Target: DUF4259 domain-containing protein from Phragmitibacter flavus: MLIFLQKRRLSRSSVKNMGAWGTRSFENDQAMDWLDGFRDAPSERFITATLSDPCDSADSDPEGAIAAGEVVSYLCGIPPEVPHDELKGLPWISISPFLRRDAARALNRVMNSSWLRSSWEETELLDAWIAEITDLQRRLTKQ

Starting minibinder: MESAEEKARRLSRFNLARLANRYSDAKLEAIFEKRLARHGLSMEDYRAFFGPGALRERLRRARQ

Predicted starting complex, target first:
């Protein structure tokens, strides 16, 4: 009983310490900050800069890479079944046809080998987070 | 129950520094102001809790 309750409290504390309130792509401050930056000056370069180093350096932004993937999916007309309200009214820009592949590749790295994955592994919510990223990858790789 | 000051401290954590190489201090402050607003707080609240230069000092430490 006590050990179970301690584990539950640590999981909730860990999620808050990650700046998150859920496992969906925009249910965290890092993704929302990324999106604010994109909305302020929308460009493909802003997307590709994030996707080119999703998790390999101190300057990488894995939550931003997930957000960038969702923006790519949205701009290509392939939103999730449950829409992201955060993307309502997103400015349209023309993007390269290769960006879907680049996004899917970056997300695979985030899901399998990032410090963000390691953080979710310490919670009871890892499987829900993996399901969210897997759905995004499916949308990016299918027509 | 989390106090407003505790929330403001949590919201100011290190991940803003990951953006430090991409943005000016002014742009990072604008982004952080929007983050605070998403959580019902203002830059005035933050300055009242931590002092008028607290965000820039945090960003300076993160850029080292």
């Amino acid at each position: 009983m006590l050990i179970f309750l301690q584990k539950r409290r640590l999981s909730r504390s860990s999620v808050k310490n990650m700046g998150a309130w859920g496992t969906r792509s925009f249910e965290n401050d890092q993704a929302m900050d990324w999106l604010d930056g994109f909305r302020d000056a929308p460009s493909e370069r802003f997307i590709t800069a994030t996707l080119s180093d999703p998790c390999d350096s101190a300057d990488s932004d894995p939550e931003g890479a997930i957000a960038a993937g969702e923006v790519v999916s949205y701009l290509c007309g392939i939103p999730p079944e449950v829409p992201h309200d955060e993307l309502k009214g997103l400015p349209w820009i023309s993007i390269s046809p290769f960006l879907r592949r680049d996004a899917a590749r970056a997300l695979n790295r985030v899901m399998n080998s990032s410090w963000l994955r390691s953080s979710w592994e310490e919670t009871e919510l890892l499987d829900a987070w993996i399901a969210e990223i897997t759905d995004l990858q499916r949308r990016l790789t299918k027509q | 129950m989390e106090s407003a000051e505790e929330k403001a401290r949590r919201l100011s954590r290190f991940n803003l520094a990951r953006l430090a190489n991409r943005y000016s201090d002014a742009k990072l402050e604008a982004i952080f102001e929007k983050r605070l607003a998403r959580h019902g707080l203002s830059m005035e609240d933050y300055r009242a809790f931590f002092g008028p230069g607290a965000l820039r000092e945090r960003l300076r430490r993160a850029r080292q």

All structures and outcomes here were computed rather than measured, and remain unverified predictions.

## Step 1: Position 30

In silico, swapping the binder's alanine 30 to arginine made no appreciable difference to affinity. Neither side chain at this helix 2 position kept contact with the target, so the added charge had no evident partner. The starting design remained the parent.

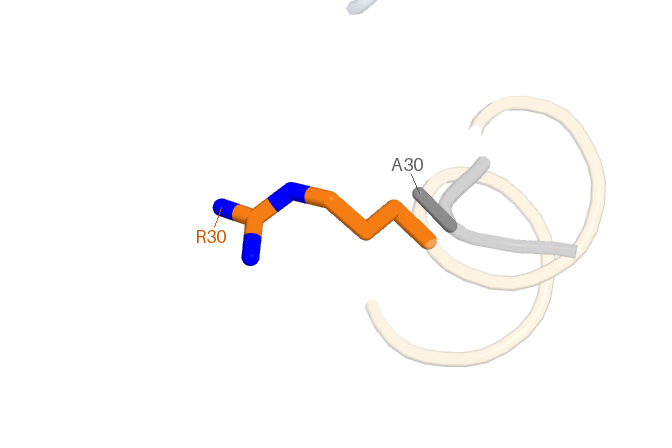
Alanine 30 to arginine, with the old side chain gray and the new one orange; target residues, blue in these close-ups, are too distant to appear. Dashes in these pictures mark polar contacts in a single prediction; the description keeps to bonds found in a majority of the models.

## Step 2: Position 16

Bearing leucine 16 to glutamate, the binder was predicted to bind less strongly, and its placement became uncertain. Leu16, in helix 1, had no stable target contact to lose. An added negative charge may have been unwelcome near this acidic surface. The swap was dropped.

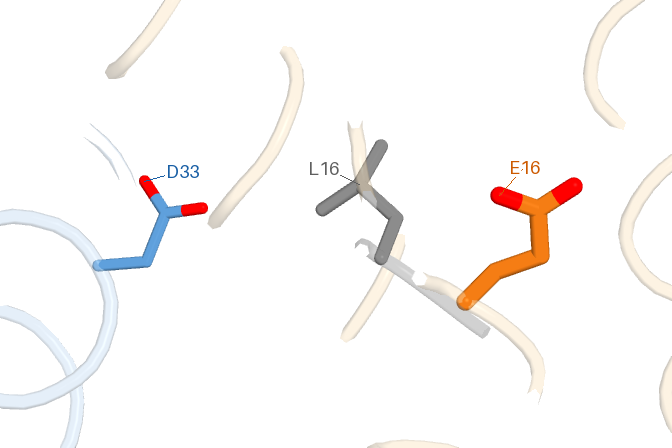
Leucine 16 to glutamate, overlaid on the parent's pose, with target Asp33.

## Step 3: Positions 11 and 13

Swapping leucine 11 to histidine and arginine 13 to leucine likely disfavored complex formation. In the parent's helix 1, Leu11 only grazed target Asp29 and Arg13 only grazed target Asn17. Such marginal contacts did not explain why the variant could not be placed reliably, and neither swap was kept.

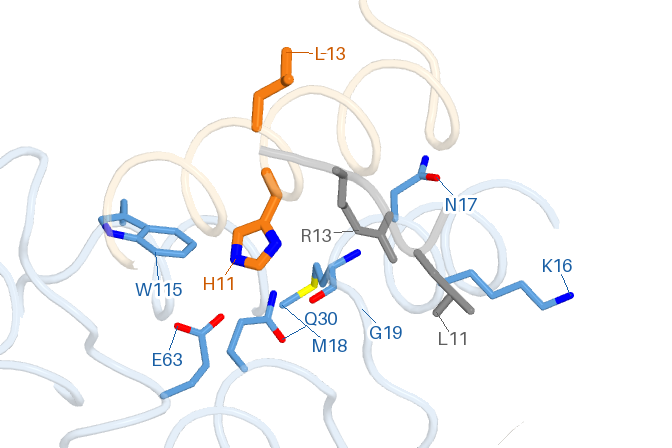
Leucine 11 to histidine and arginine 13 to leucine, overlaid on the parent's pose, with target Lys16, Asn17, Met18 and Gln30.

## Step 4: Positions 21, 24 and 58

In silico, the combination of asparagine 21 to arginine, serine 24 to aspartate and arginine 58 to alanine raised affinity. Asn21, in helix 1, had hydrogen-bonded to target Asp59. The longer, charged arginine formed a salt bridge with that residue and a hydrogen bond to the backbone of target Ala58. Loop position 24 and helix 4 position 58 had no steady contact before or after.

Elsewhere, binder Phe14 gained packing against target Met18, Gly19 and Asp29, while binder Tyr23 lost target Phe46. The salt bridge was a plausible contributor, but no swap was tested alone. All three entered the new parent.

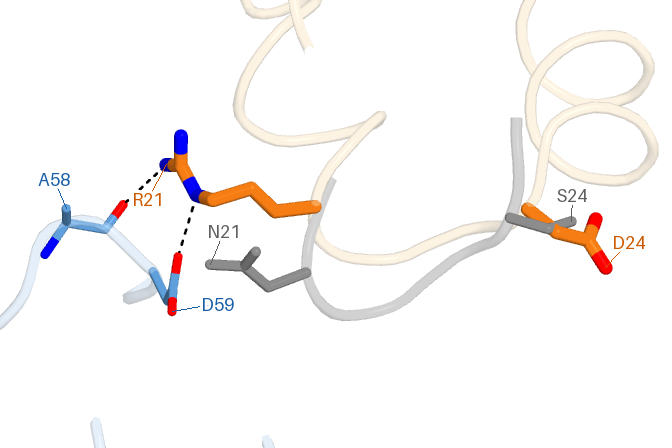
Asparagine 21 to arginine and serine 24 to aspartate, with target Ala58 and Asp59.

## Step 5: Positions 15, 35 and 39

Bearing asparagine 15 to tyrosine, arginine 35 to glutamine and histidine 39 to methionine, the binder was predicted to bind far less strongly, with no dependable pose. Asn15 had only brushed target Gln30. In helix 2, however, Arg35 had packed against target Asp29 and formed a salt bridge with Asp33, while His39 had touched target Trp21 and hydrogen-bonded to Asp29. Losing these partners for the aspartates probably hurt, though the effects could not be separated. The parent stood.

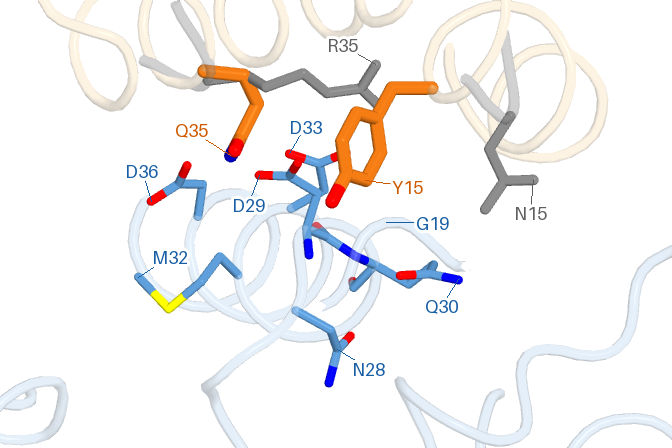
Arginine 35 to glutamine and asparagine 15 to tyrosine, overlaid on the parent's pose, with target Asp29, Gln30 and Asp33.

## Step 6: Positions 18 and 31

Swapping arginine 18 to asparagine and isoleucine 31 to aspartate likely disfavored complex formation strongly, and left the pose unresolved. From helix 1, Arg18 had made salt bridges with target Asp61 and Glu63 and a hydrogen bond to the Ser60 backbone. Ile31, in helix 2, had rested against target Asp33. Removing a positive charge from one acidic patch or adding a negative charge to another could each have been costly. Both swaps were discarded.

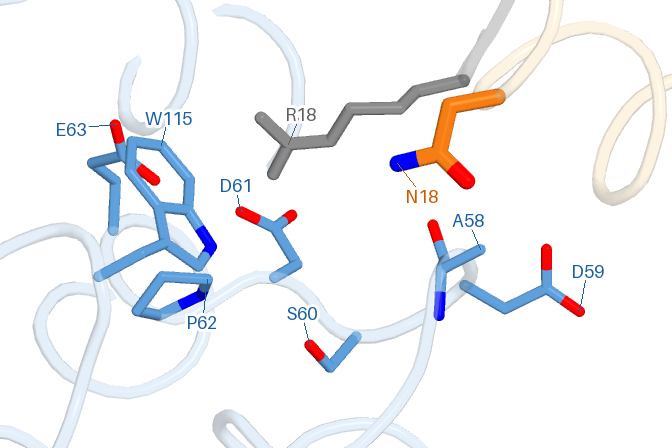
Arginine 18 to asparagine, overlaid on the parent's pose, with target Ser60, Asp61 and Glu63.

## Step 7: Position 49

In silico, phenylalanine 49 to arginine lowered affinity sharply, leaving no credible placement. Phe49, in helix 3, had made no lasting contact with the target, so the interface offered no explanation. The aromatic ring may have supported the binder's own fold, and it was retained.

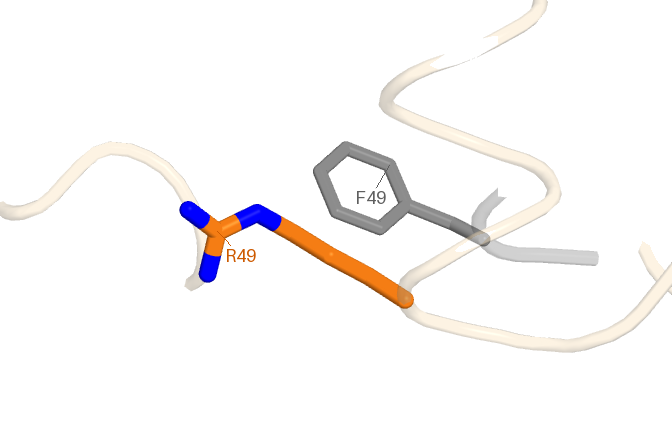
Phenylalanine 49 to arginine, with no target residue near enough to draw.

## Step 8: Position 31

Bearing isoleucine 31 to valine, the binder was predicted to bind less strongly. Valine still packed against target Asp33, and binder Arg18 picked up a contact with target Gln30. Being one carbon smaller, valine may have filled the space less well. Isoleucine stayed.

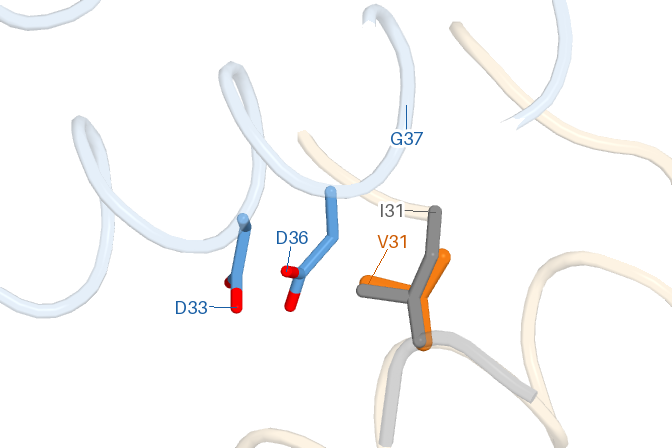
Isoleucine 31 to valine, with target Asp33, Asp36 and Gly37.

## Step 9: Positions 14 and 15

Swapping phenylalanine 14 to methionine and asparagine 15 to leucine, both in helix 1, likely favored complex formation. Phe14 had lain against target Met18, Gly19, Asp29 and Gln30; methionine kept the first two and added Asn17. At position 15, a glancing contact with target Gln30 gave way to one with Asp33.

Binder Arg18 gained packing against target Gln30, and binder Lys34 a salt bridge with target Asp40. Binder Arg18 and Arg21 lost their hydrogen bonds to the target backbone, and binder Arg22 its salt bridge with target Asp61. Methionine's flexibility or leucine's preference for helices may have helped, but this mixed exchange singled out neither. The pair was carried forward.

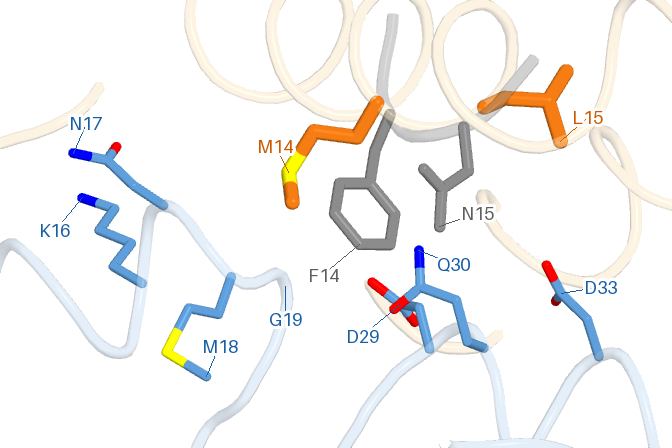
Phenylalanine 14 to methionine and asparagine 15 to leucine, with target Asn17, Met18, Gly19, Gln30 and Asp33.

## Step 10: Position 31

In silico, isoleucine 31 to arginine greatly lowered affinity. Arginine formed a salt bridge with target Asp40 but gave up the packing against Asp33. Together with the valine result, this suggested that a snug nonpolar fit mattered more here than charge pairing. The swap was rejected.

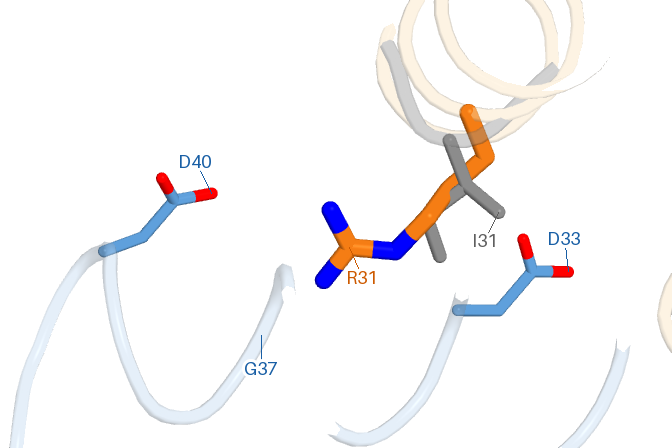
Isoleucine 31 to arginine, with target Asp33, Gly37 and Asp40.

## Step 11: Positions 18 and 38

Bearing arginine 18 to glutamate and arginine 38 to glutamine, the binder was predicted to bind much less strongly and found no convincing pose. Arg18 had paired with target Asp61 and Glu63 and packed against Gln30 and Trp115. Arg38, in helix 2, had bridged target Asp29, Asp33 and Asp36 while touching Met32. Reversing one charge and removing the other probably undermined both acidic patches, in unknown proportion. The parent was kept.

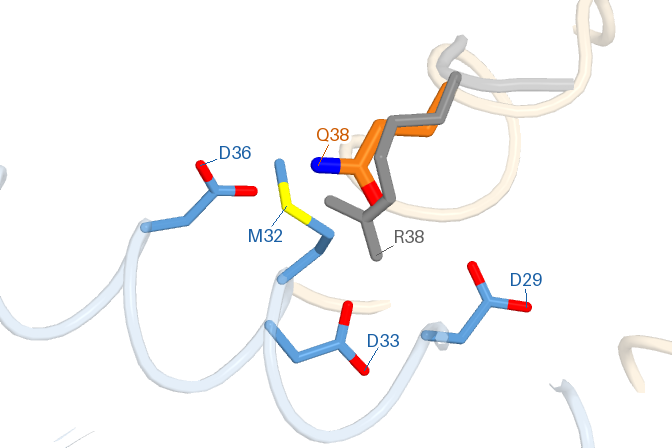
Arginine 38 to glutamine, overlaid on the parent's pose, with target Asp29, Met32, Asp33 and Asp36.

## Step 12: Positions 10 and 35

Swapping arginine 10 to leucine and arginine 35 to asparagine likely made complex formation much less favorable, and the placement became doubtful. Arg10, in helix 1, had packed against target Lys16. Short, neutral asparagine could not reproduce the salt bridge from binder Arg35 to target Asp33, a plausible but unisolated cause. Neither swap advanced.

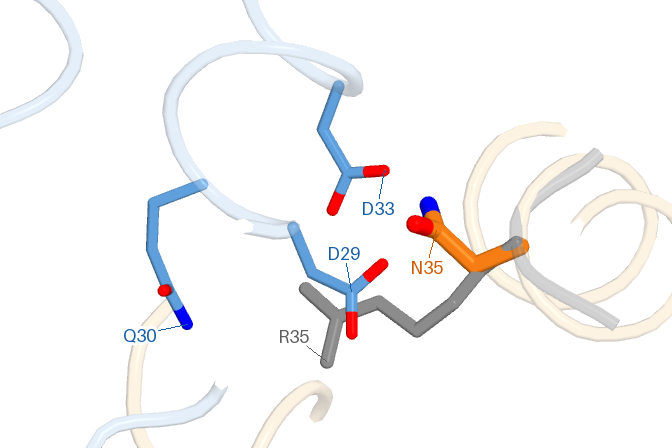
Arginine 35 to asparagine, overlaid on the parent's pose, with target Asp29, Gln30 and Asp33.

## Step 13: Positions 10, 13 and 35

In silico, the combination of arginine 10 to methionine, arginine 13 to glycine and arginine 35 to aspartate lowered affinity steeply, again without a reliable pose. Binder Arg10 had touched target Lys16, while Arg13 had no steady partner. Glycine may have loosened helix 1, and an aspartate at 35 would be expected to repel target Asp29 and Asp33. All three were dropped.

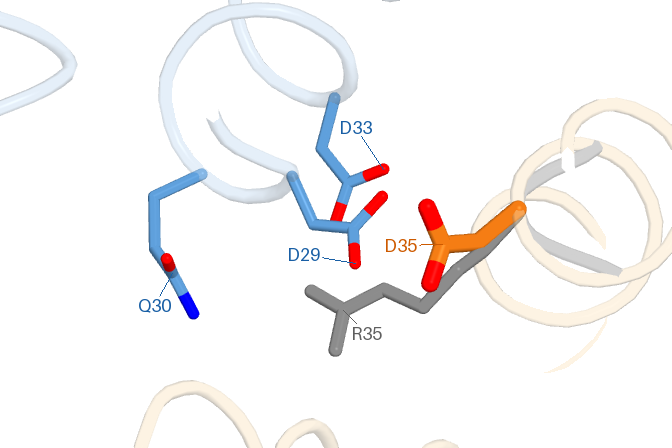
Arginine 35 to aspartate, overlaid on the parent's pose, with target Asp29, Gln30 and Asp33.

## Step 14: Position 27

Bearing lysine 27 to phenylalanine, the binder was predicted to bind more strongly. In the parent, this helix 2 lysine had scarcely reached target Asp40. The ring instead packed against target Gly37 and Phe46, probably exploiting the room beside a glycine and the nonpolar face of another aromatic.

Binder Tyr23 regained target Phe46, and binder Leu19 met target Asp33. The gain came despite lost contacts from binder Met14, Lys34 and His39 to target Gly19, Asp40 and Trp21, respectively. This variant became the parent.

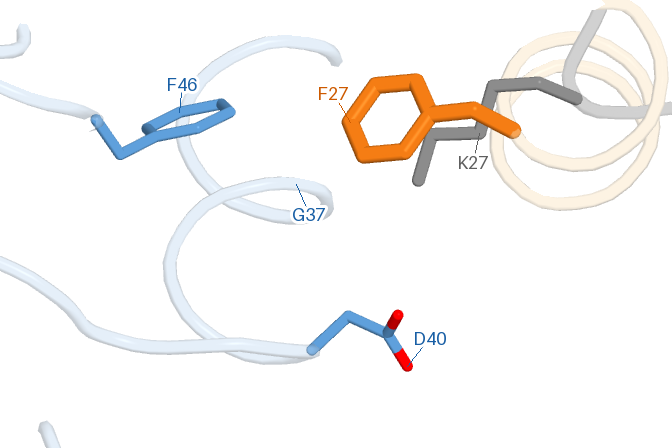
Lysine 27 to phenylalanine, with target Gly37, Asp40 and Phe46.

## Step 15: Position 12

Serine 12 to alanine likely left complex formation essentially unaffected. Neither residue engaged the target from this helix 1 position. Binder Phe27 gained a contact with target Asp40 and binder Ile31 with target Gly37, while binder Arg10 lost target Lys16. Serine was retained.

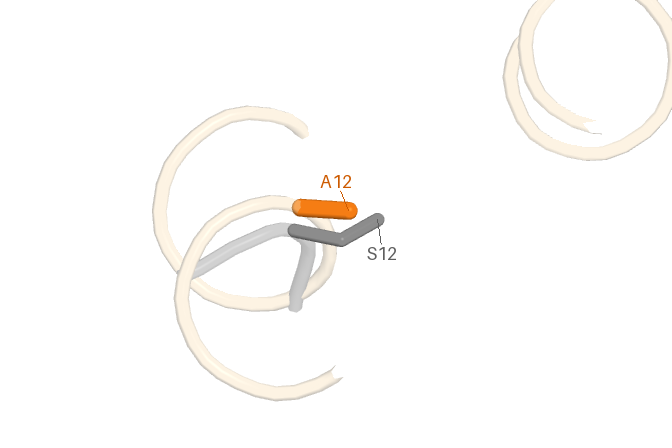
Serine 12 to alanine, with no target residue close enough to show.

## Step 16: Position 38

In silico, arginine 38 to serine lowered affinity drastically, and the binder had no trustworthy placement. Small, uncharged serine could replace neither the salt bridges to target Asp29, Asp33 and Asp36 nor the packing against Met32. Made alone, this swap gave direct support for Arg38 as an anchor. The arginine stayed.

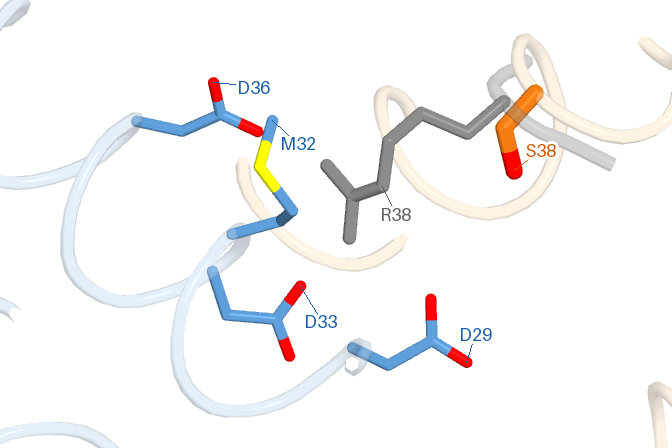
Arginine 38 to serine, overlaid on the parent's pose, with target Asp29, Met32, Asp33 and Asp36.

## Step 17: Position 34

Bearing lysine 34 to arginine, the binder was predicted to bind less strongly. This helix 2 position kept its packing against target Asp36 and added a salt bridge with Asp40, so the contacts did not account for the decline. As in step 10, reaching Asp40 brought no net benefit. Lysine was kept.

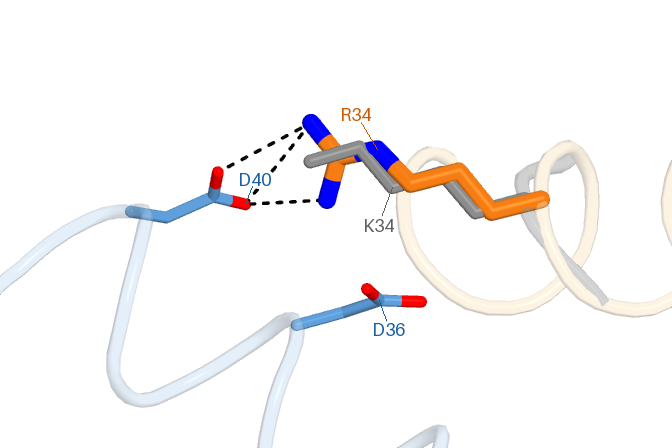
Lysine 34 to arginine, with target Asp36 and Asp40.

## Step 18: Position 16

Leucine 16 to alanine likely favored complex formation. Neither side chain held a target contact, leaving the gain unexplained at the interface. Since glutamate had fared worse than leucine, the position may have preferred a small, neutral, helix-forming residue. Alanine entered the parent.

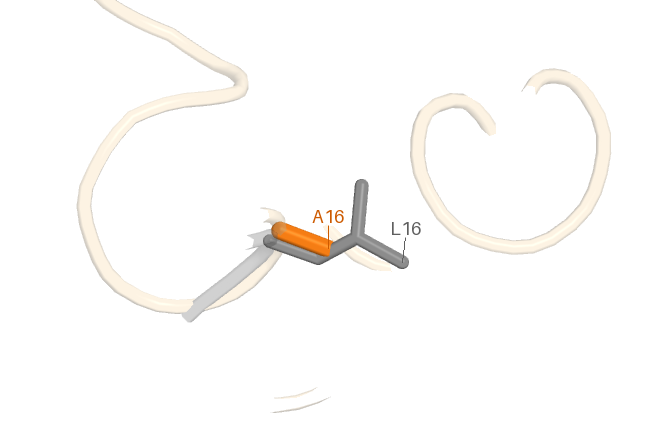
Leucine 16 to alanine, with no target residue within drawing range.

## Step 19: Position 23

In silico, tyrosine 23 to aspartate lowered affinity severely. The loop tyrosine had packed against target Phe46, whereas aspartate made no stable contact. Binder Leu19 also lost target Asp33, and binder Arg22 its hydrogen bond to the target Asp59 backbone.

Binder Arg35 gained a hydrogen bond to target Gln30, binder His39 regained target Trp21, and binder Arg10 moved away from the like charge of target Lys16. These changes apparently could not offset trading an aromatic ring for an acid. The swap was dropped.

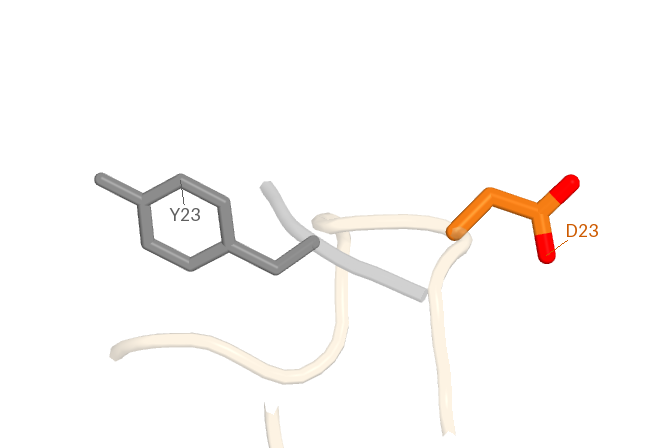
Tyrosine 23 to aspartate, with the parent laid onto the variant's pose and no target residue near enough to draw.

## The resulting design

The best design was the parent from step 18, carrying Met14, Leu15, Ala16, Arg21, Asp24, Phe27 and Ala58. It was predicted to bind far better than the starting minibinder, with a confidently modelled interface.

Final sequence: MESAEEKARRLSRMLAARLARRYDDAFLEAIFEKRLARHGLSMEDYRAFFGPGALREALRRARQ

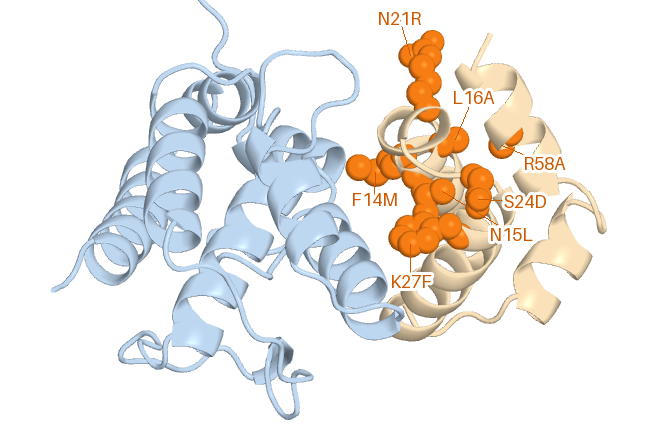
The whole final complex, with the target pale blue, the binder pale orange and the side chains that differ from the start as orange spheres.

## What the target wanted

The predictions favored positive charge against two acidic patches. At target Asp29, Asp33 and Asp36, binder Arg38 was the best-supported anchor, joined by Arg35 and the hydrogen-bonding His39. At target Asp59, Asp61 and Glu63, binder Arg18 supplied salt bridges, with Arg21 and Arg22 alongside. Every variant that replaced Arg18 or Arg35 fared far worse, although each carried other swaps too.

The predictions also favored nonpolar packing: aromatics at binder positions 23 and 27 against target Phe46, and isoleucine at 31 against target Asp33. Methionine at 14, against target Met18 and Gly19, was favored as a pair with leucine at 15. Away from direct contact, alanine at 16 and phenylalanine at 49 were preferred.

The changes to avoid, on these predictions, were removing the anchoring arginines, placing acids at binder positions 16 or 23, shrinking or charging Ile31, and introducing arginine at 31 or 34, even though it reached target Asp40.